The target is a peptidase M41 domain-containing protein from Alphaproteobacteria, possibly just one domain of the full protein. Its binding site centres on an exposed strand edge, flanked by helices and loops that offer both hydrophobic and acidic patches.

Target sequence: MRMKIKLEAAYHEAGHIVAAKRSIFHDVVGGVDLEAYGAGGTHISLSKTKLRNAGKIQSPSSQHDKDVAKDLAVVLTAGFAAEQIAAQKNLALTPNRQCADPDYDFLDDVLQNAGLSRKTDRAELAAHTLLTQEWEKVERIAALAFEKGGLSSAQLDELINEILL

Starting 71-residue minibinder: PKYRLRVFFFGDPELLEILRRLERLRARRREFGPGGSSSDDDDEMEELEERLERHWEKSRRLLMQFYKEKR

The predicted pose of the binder on its target:
Amino acid sequence: MRMKIKLEAAYHEAGHIVAAKRSIFHDVVGGVDLEAYGAGGTHISLSKTKLRNAGKIQSPSSQHDKDVAKDLAVVLTAGFAAEQIAAQKNLALTPNRQCADPDYDFLDDVLQNAGLSRKTDRAELAAHTLLTQEWEKVERIAALAFEKGGLSSAQLDELINEILL
Amino acid sequence: PKYRLRVFFFGDPELLEILRRLERLRARRREFGPGGSSSDDDDEMEELEERLERHWEKSRRLLMQFYKEKR
């Protein structure tokens, strides 16, 4: 018997989704998948539209400044931040930093490459602040994703429009 | 178990098609349970995951160039 989908995973991925939707440079490009026992996945990309609106890019291969890396750092830390906030509100939940190792491994690479290697704490604080302010939206996404075991891109887009994210 | 936030350089038609196909196969798997999917579905999912990983690897290289500190 496969293990049940964990609620912590739903909050983790919802945190990434909310942070990506609020990002001025990144956006969600697919749905969310919740796999048995804490596995899950979310897909995002740089957004040409958002970059253009922010005046940042004329070519996708151009080098960029630190602002885009800082913005991604907030998105990368938002998964574990959502677990922490959820656990503060529901003591049956337990954050699992080890499950977020891939997020933090990539974060370390991104920050070091951008010359920001000591900024992890600031990204974490920004993620926590953002998700606390948007918690009702994190909750809506996590609840529906948990109920369904994931959300297709169409289902996620519909919910995002409904909750004005 | 590990969470995977996959960050892509930019969405393209091939990436979006891979994700759409995976979404359909995963939805079928959830509806019928782990033992209800066909071996053809399992093979297709594995192939799509490999293609997705290659797309992600390419994106990682491009993103690192994009995020690189200016000189």

All structures and outcomes described here are computed predictions, and none has been checked by experiment. In the starting model, binder residues R4 to F8 form a strand that pairs with target G40 to L46. The binder's first helix lies against target V29, D33 and S153, and its second against target V68, F106 and N113. Each variant is made from the reference, the best design so far, and compared with it.

The first variant, E23→Q with F66→E, underperforms the starting design by a wide margin in silico. Binder E23 originally hydrogen-bonds to target G31 and S153, while F66 rests against target L46, L51 and V68. A charge among those hydrophobic residues is plausibly costly, but the variant yields no reliable pose to inspect.

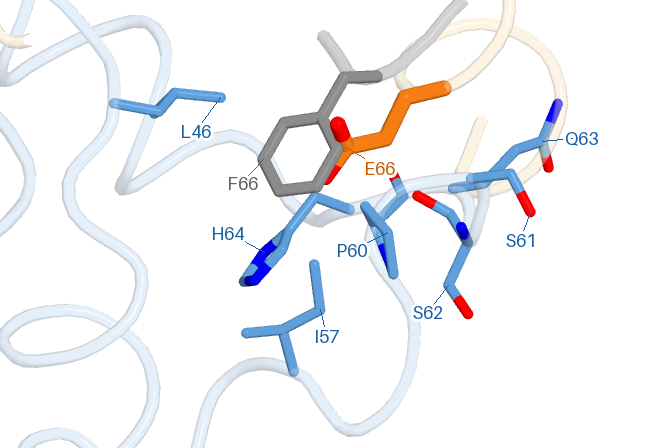
F66→E overlaid on the earlier pose, with the old side chain gray, the new one orange and target residues, including L46, P60 and H64, blue. These views use one predicted model apiece and draw its polar contacts as dashes; the text follows the consensus of the predictions, so the two can differ.

V7→G with L52→I also falls far short in silico. Binder V7 sits among target I44, L72 and F106, whereas L52 only grazes target H43. The model cannot place this variant with confidence. Glycine removes a packing side chain and loosens the strand, making it the likelier culprit.

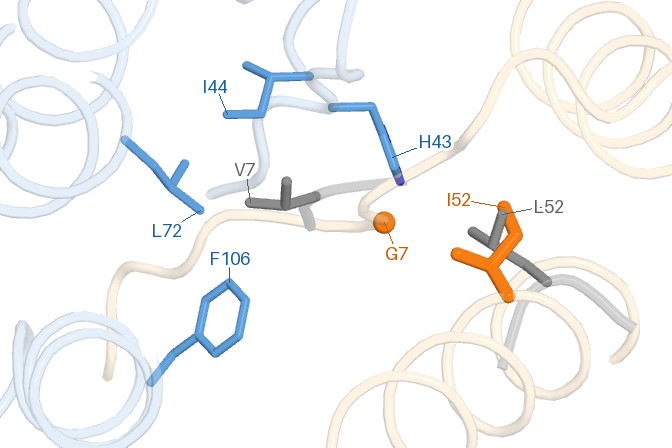
V7→G and L52→I with target H43, I44, L72 and F106.

Combining K2→Q with Y67→S underperforms in silico. Binder Q2 stays on target P102 and adds hydrogen bonds to the target backbone. Serine 67, however, reaches only target N113, giving up the tyrosine's hydrogen bond to target H26 and its packing against V68, A69, L72 and V110. Vacating that hydrophobic patch may outweigh the gains.

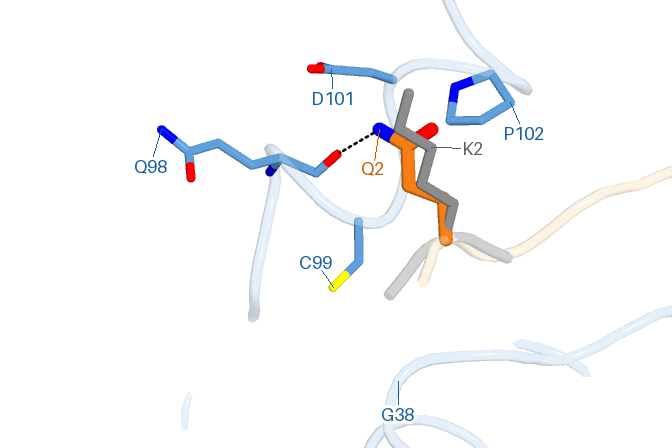
K2→Q beside target G38, Q98 and P102.

R60→M with K70→I underperforms heavily in silico. Methionine preserves binder R60's contact with target F106 but cannot form its salt bridge to target D109. Binder K70 only brushes the target, and isoleucine finds no lasting contact, so the missing charge pair is the more apparent loss.

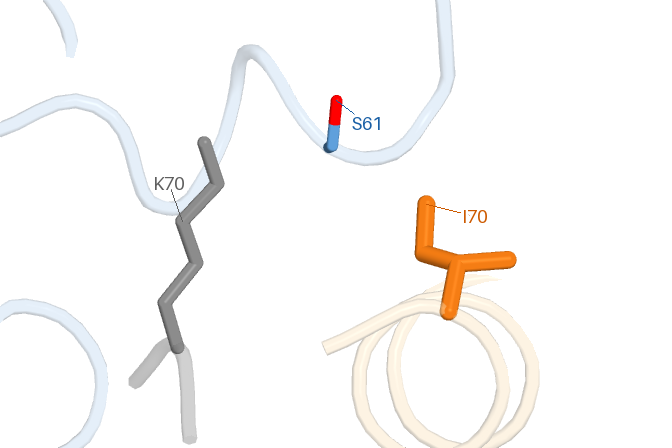
K70→I near target S61, with the old binder overlaid on the new pose.

R6→F with Y67→V outperforms the starting design in silico and becomes the reference. Binder F6 keeps the strand's backbone bonds and the contact with target H43, and adds packing against target Y37, which binder R4 now meets too. Valine 67 retains target V68 and A69 but gives up H26, L72 and V110. The added aromatic packing may drive the gain, though neither mutation is tested alone.

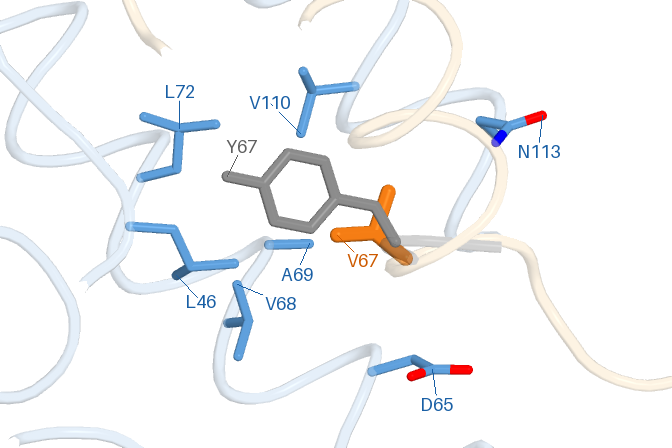
Y67→V among target V68, A69, L72 and V110.

Against this reference, L5→F with G11→L strongly underperforms in silico. Binder L5 fits against target H16, T42 and I44, and the G11 backbone bonds to target S45. No dependable pose emerges. Phenylalanine may crowd the leucine's pocket, or leucine may restrict a turn that glycine permits.

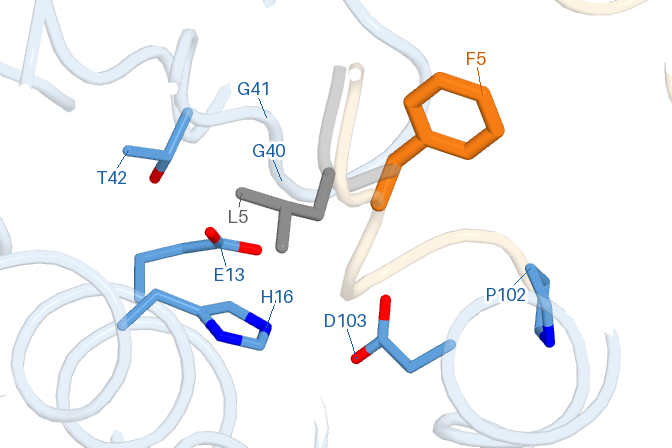
L5→F near target E13, H16, T42 and D103.

R30→Y with E69→T likewise underperforms badly in silico. Binder R30 forms a salt bridge with target D33 and touches E35 and G149; tyrosine trades all of this for target R2. Threonine 69 adds hydrogen bonds to the backbone of target N113 to G115. Losing a positive charge at an acidic patch seems the likelier cost.

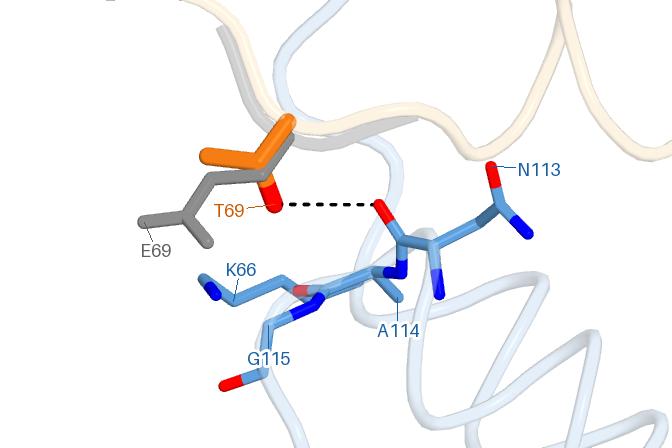
E69→T beside target K66, N113, A114 and G115.

The variant carrying R26→T and R30→K underperforms in silico. Binder R26 lies against target D33 and A36 and hydrogen-bonds to Y37, none of which the short threonine maintains. Lysine 30 bonds to the backbone of target G149 but no longer pairs with D33, suggesting that charge alone does not reproduce arginine's reach and geometry.

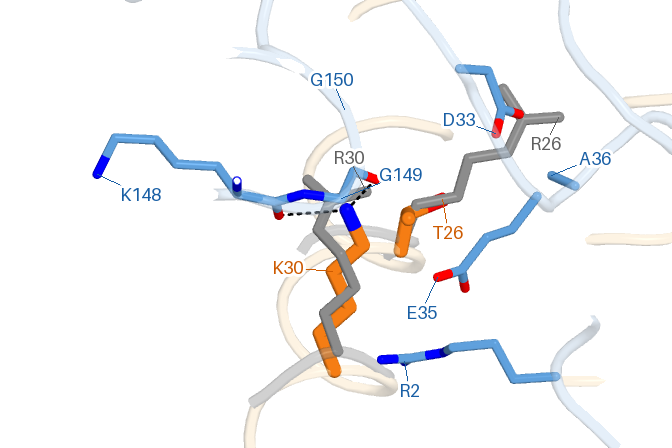
R26→T and R30→K with target D33, E35, A36 and G149.

V7→L with F9→A brings a large drop in silico. Binder L7 keeps valine's partners and adds target S45, while alanine 9 exchanges target L46 for P60. Several contacts near the binder's C-terminus also disappear. Leucine may suit the strand less well than β-branched valine, and alanine covers much less surface than a ring.

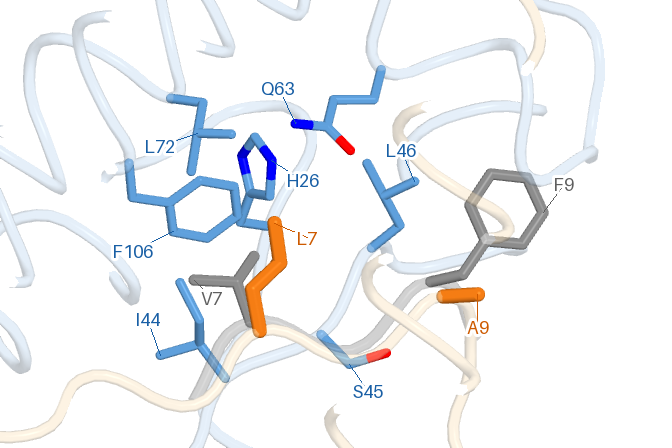
V7→L and F9→A near target I44, L46, L72 and F106.

In silico, F9→I with E23→I severely underperforms the reference. Binder F9 normally leans on target L46, and E23 hydrogen-bonds to target G31 and S153, which an isoleucine side chain cannot do. With no trustworthy pose for the variant, either loss could be responsible.

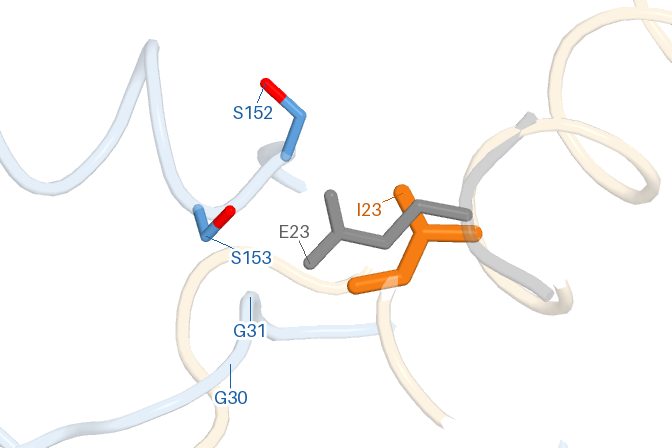
E23→I overlaid on the earlier pose, beside target G31, S152 and S153.

Y3→M with V67→N underperforms sharply in silico. Binder M3 retains the tyrosine's contacts with target A9, H12, A39 and C99. Asparagine 67 leaves target V68 and A69 for N113, much as serine did. This suggests that polar side chains suit that hydrophobic patch poorly, although losing the ring at binder position 3 may also matter.

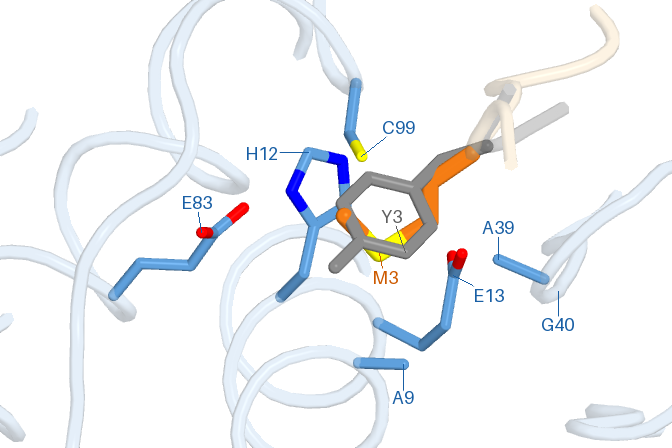
Y3→M among target A9, H12, A39 and C99.

R26→M with K68→Y trails far behind the reference in silico. Methionine 26 keeps target D33 but loses A36 and the hydrogen bond to Y37. Tyrosine 68 leaves target N113 for the pocket once filled by binder Y67, and binder F66 loses target L46. Refilling that pocket from the neighbouring position may strain the end of the helix.

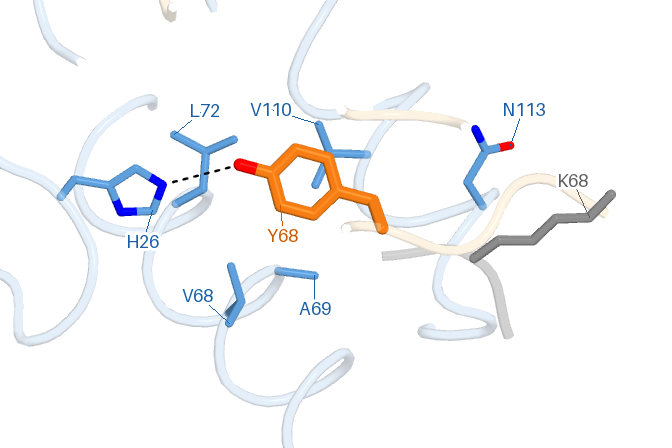
K68→Y with target H26, V68, A69, L72 and V110.

P34→K with K68→Q performs about level with the reference in silico and is not kept. Binder P34 has no steady contact in this reference, and lysine merely skims target M1. Glutamine 68 loosens the contact with target N113. Both loop positions appear peripheral enough to accept these polar replacements.

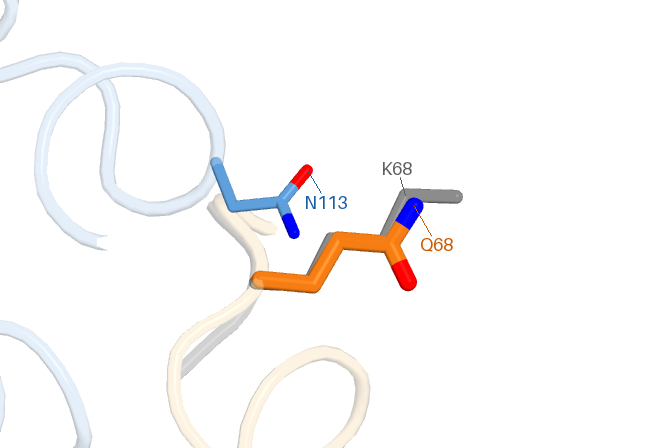
K68→Q beside target N113.

K2→I with L16→Y greatly underperforms in silico. In the reference, binder K2 forms a salt bridge with target D101 and bonds to the Q98 backbone. Isoleucine loses both, though it gains a backbone bond to target A39. Tyrosine 16 sits more firmly on target V29, which apparently does not compensate.

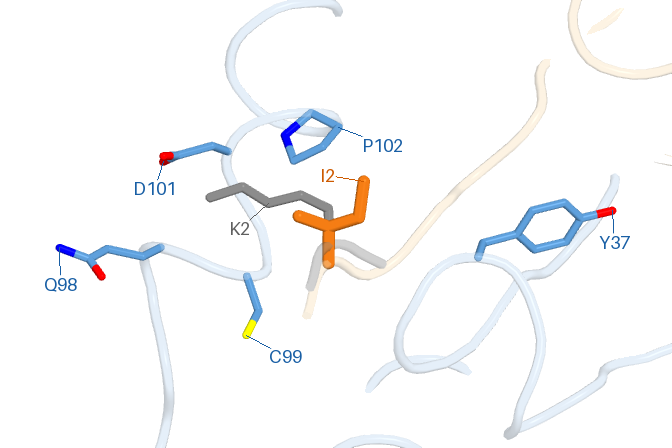
K2→I near target Q98, C99, D101 and P102.

Y3→F together with the reversion F6→R underperforms in silico. Binder F3 keeps most of the tyrosine's contacts. Arginine 6 preserves strand pairing but loses target Y37, as do binder R4 and R26. This supports a role for the ring at position 6, without excluding one for the hydroxyl at position 3.

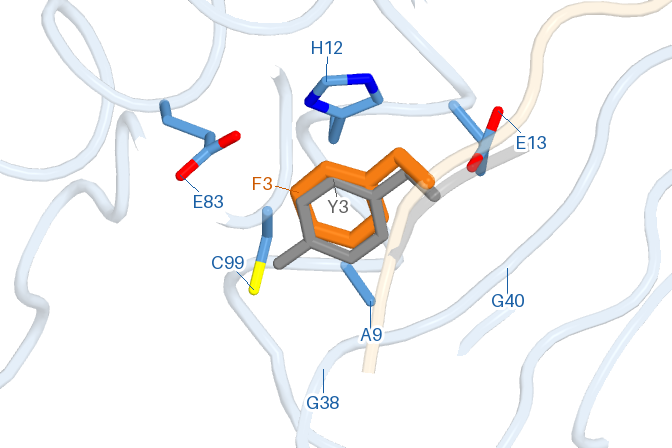
Y3→F among target A9, H12, G38 and C99.

R26→Y with F66→Y outperforms the reference in silico, and both mutations are carried forward. Tyrosine 26 still covers target D33 and A36, while binder R29 gains salt bridges to target D33 and E35. Tyrosine 66 shifts from target L46 and L51 toward the adjoining loop, hydrogen-bonding to the I57 backbone and pairing its own backbone with target Q63 to D65. A ring with a polar tip seems well suited to that loop, but either mutation could account for the gain.

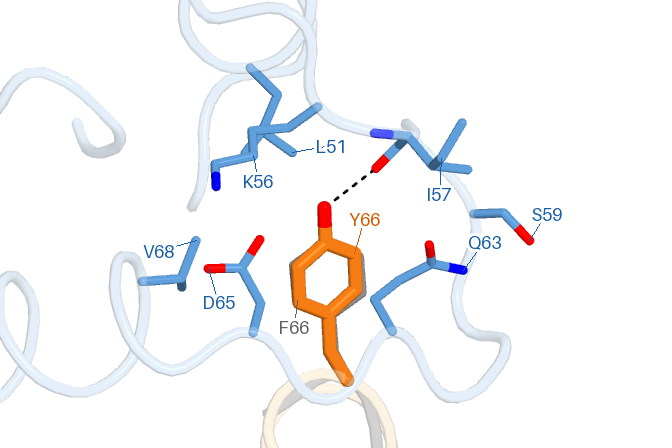
F66→Y beside target I57, S59, Q63, D65 and V68.

E23→D with K68→G roughly matches the new reference in silico and is not adopted. The shorter aspartate still touches target S152 and S153 and bonds to the S153 backbone, so the carboxylate may matter more than its reach. Glycine 68 gives up target N113 but makes backbone bonds with target S62 and H64.

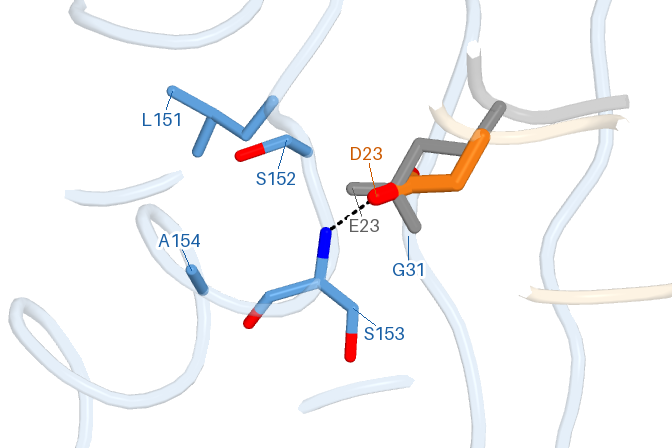
E23→D near target G31, S152 and S153.

With Y66→T and V67→K, the design underperforms in silico. Threonine 66 loses the tyrosine's network along the target loop, and lysine 67 leaves target V68, A69 and A114. Both make only glancing contact, consistent with a preference for a large ring followed by a hydrophobic residue.

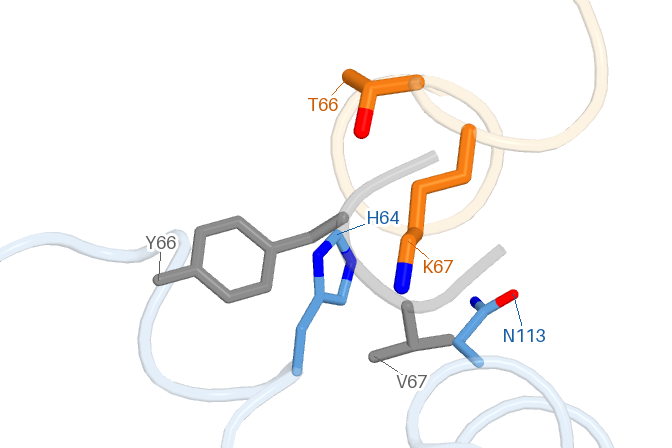
Y66→T and V67→K near target H64 and N113, with the old binder overlaid on the new pose.

K2→R with R60→E also underperforms in silico. Arginine 2 keeps target P102 but, despite its charge, loses lysine's links to D101 and Q98. Glutamate 60 stays on target F106 while replacing the salt bridge to D109 with probable repulsion. Either broken charge pair could explain the decline.

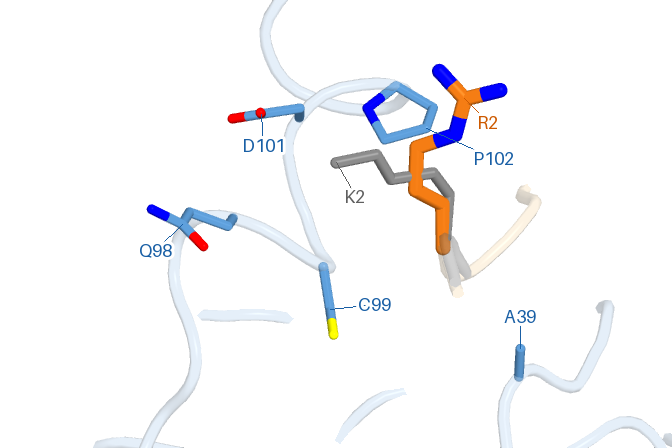
K2→R beside target Q98, D101 and P102.

The best design overall carries R6→F, R26→Y, F66→Y and Y67→V. It far outperforms the starting design in silico, and its interface is predicted with confidence.

Final sequence: PKYRLFVFFFGDPELLEILRRLERLYARRREFGPGGSSSDDDDEMEELEERLERHWEKSRRLLMQYVKEKR

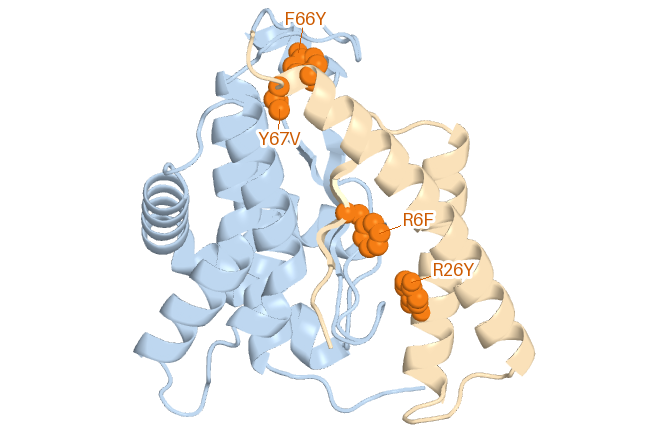
The final complex, with the target pale blue, the binder pale orange and side chains that differ from the start as orange spheres.

The predictions favor a binder strand paired with target G40 to L46, with well-fitted hydrophobic side chains along and beside it. On the binder, these are Y3 against target H12 and C99, L5 against H16 and I44, F6 against Y37 and H43, V7 against L72 and F106, and F9 against L46. At the end of the binder's second helix, they favor tyrosine at 66 for the target loop from I57 to D65, and a hydrophobic residue such as valine at 67.

Around this core, the models prefer specific polar partners: binder K2 for target D101, an acidic residue at binder 23 for target S153, binder R29 and R30 for the acidic patch at target D33, with binder Y26 alongside, and binder R60 for target D109. Binder positions 34 and 68 look more tolerant, although the variant with tyrosine at 68 fares poorly. The predictions argue against glycine or added bulk at binder position 7, a ring at 5, smaller residues at 9, polar residues at 67 and broken salt bridges. Because every variant carries two mutations, these single-position preferences remain inferences.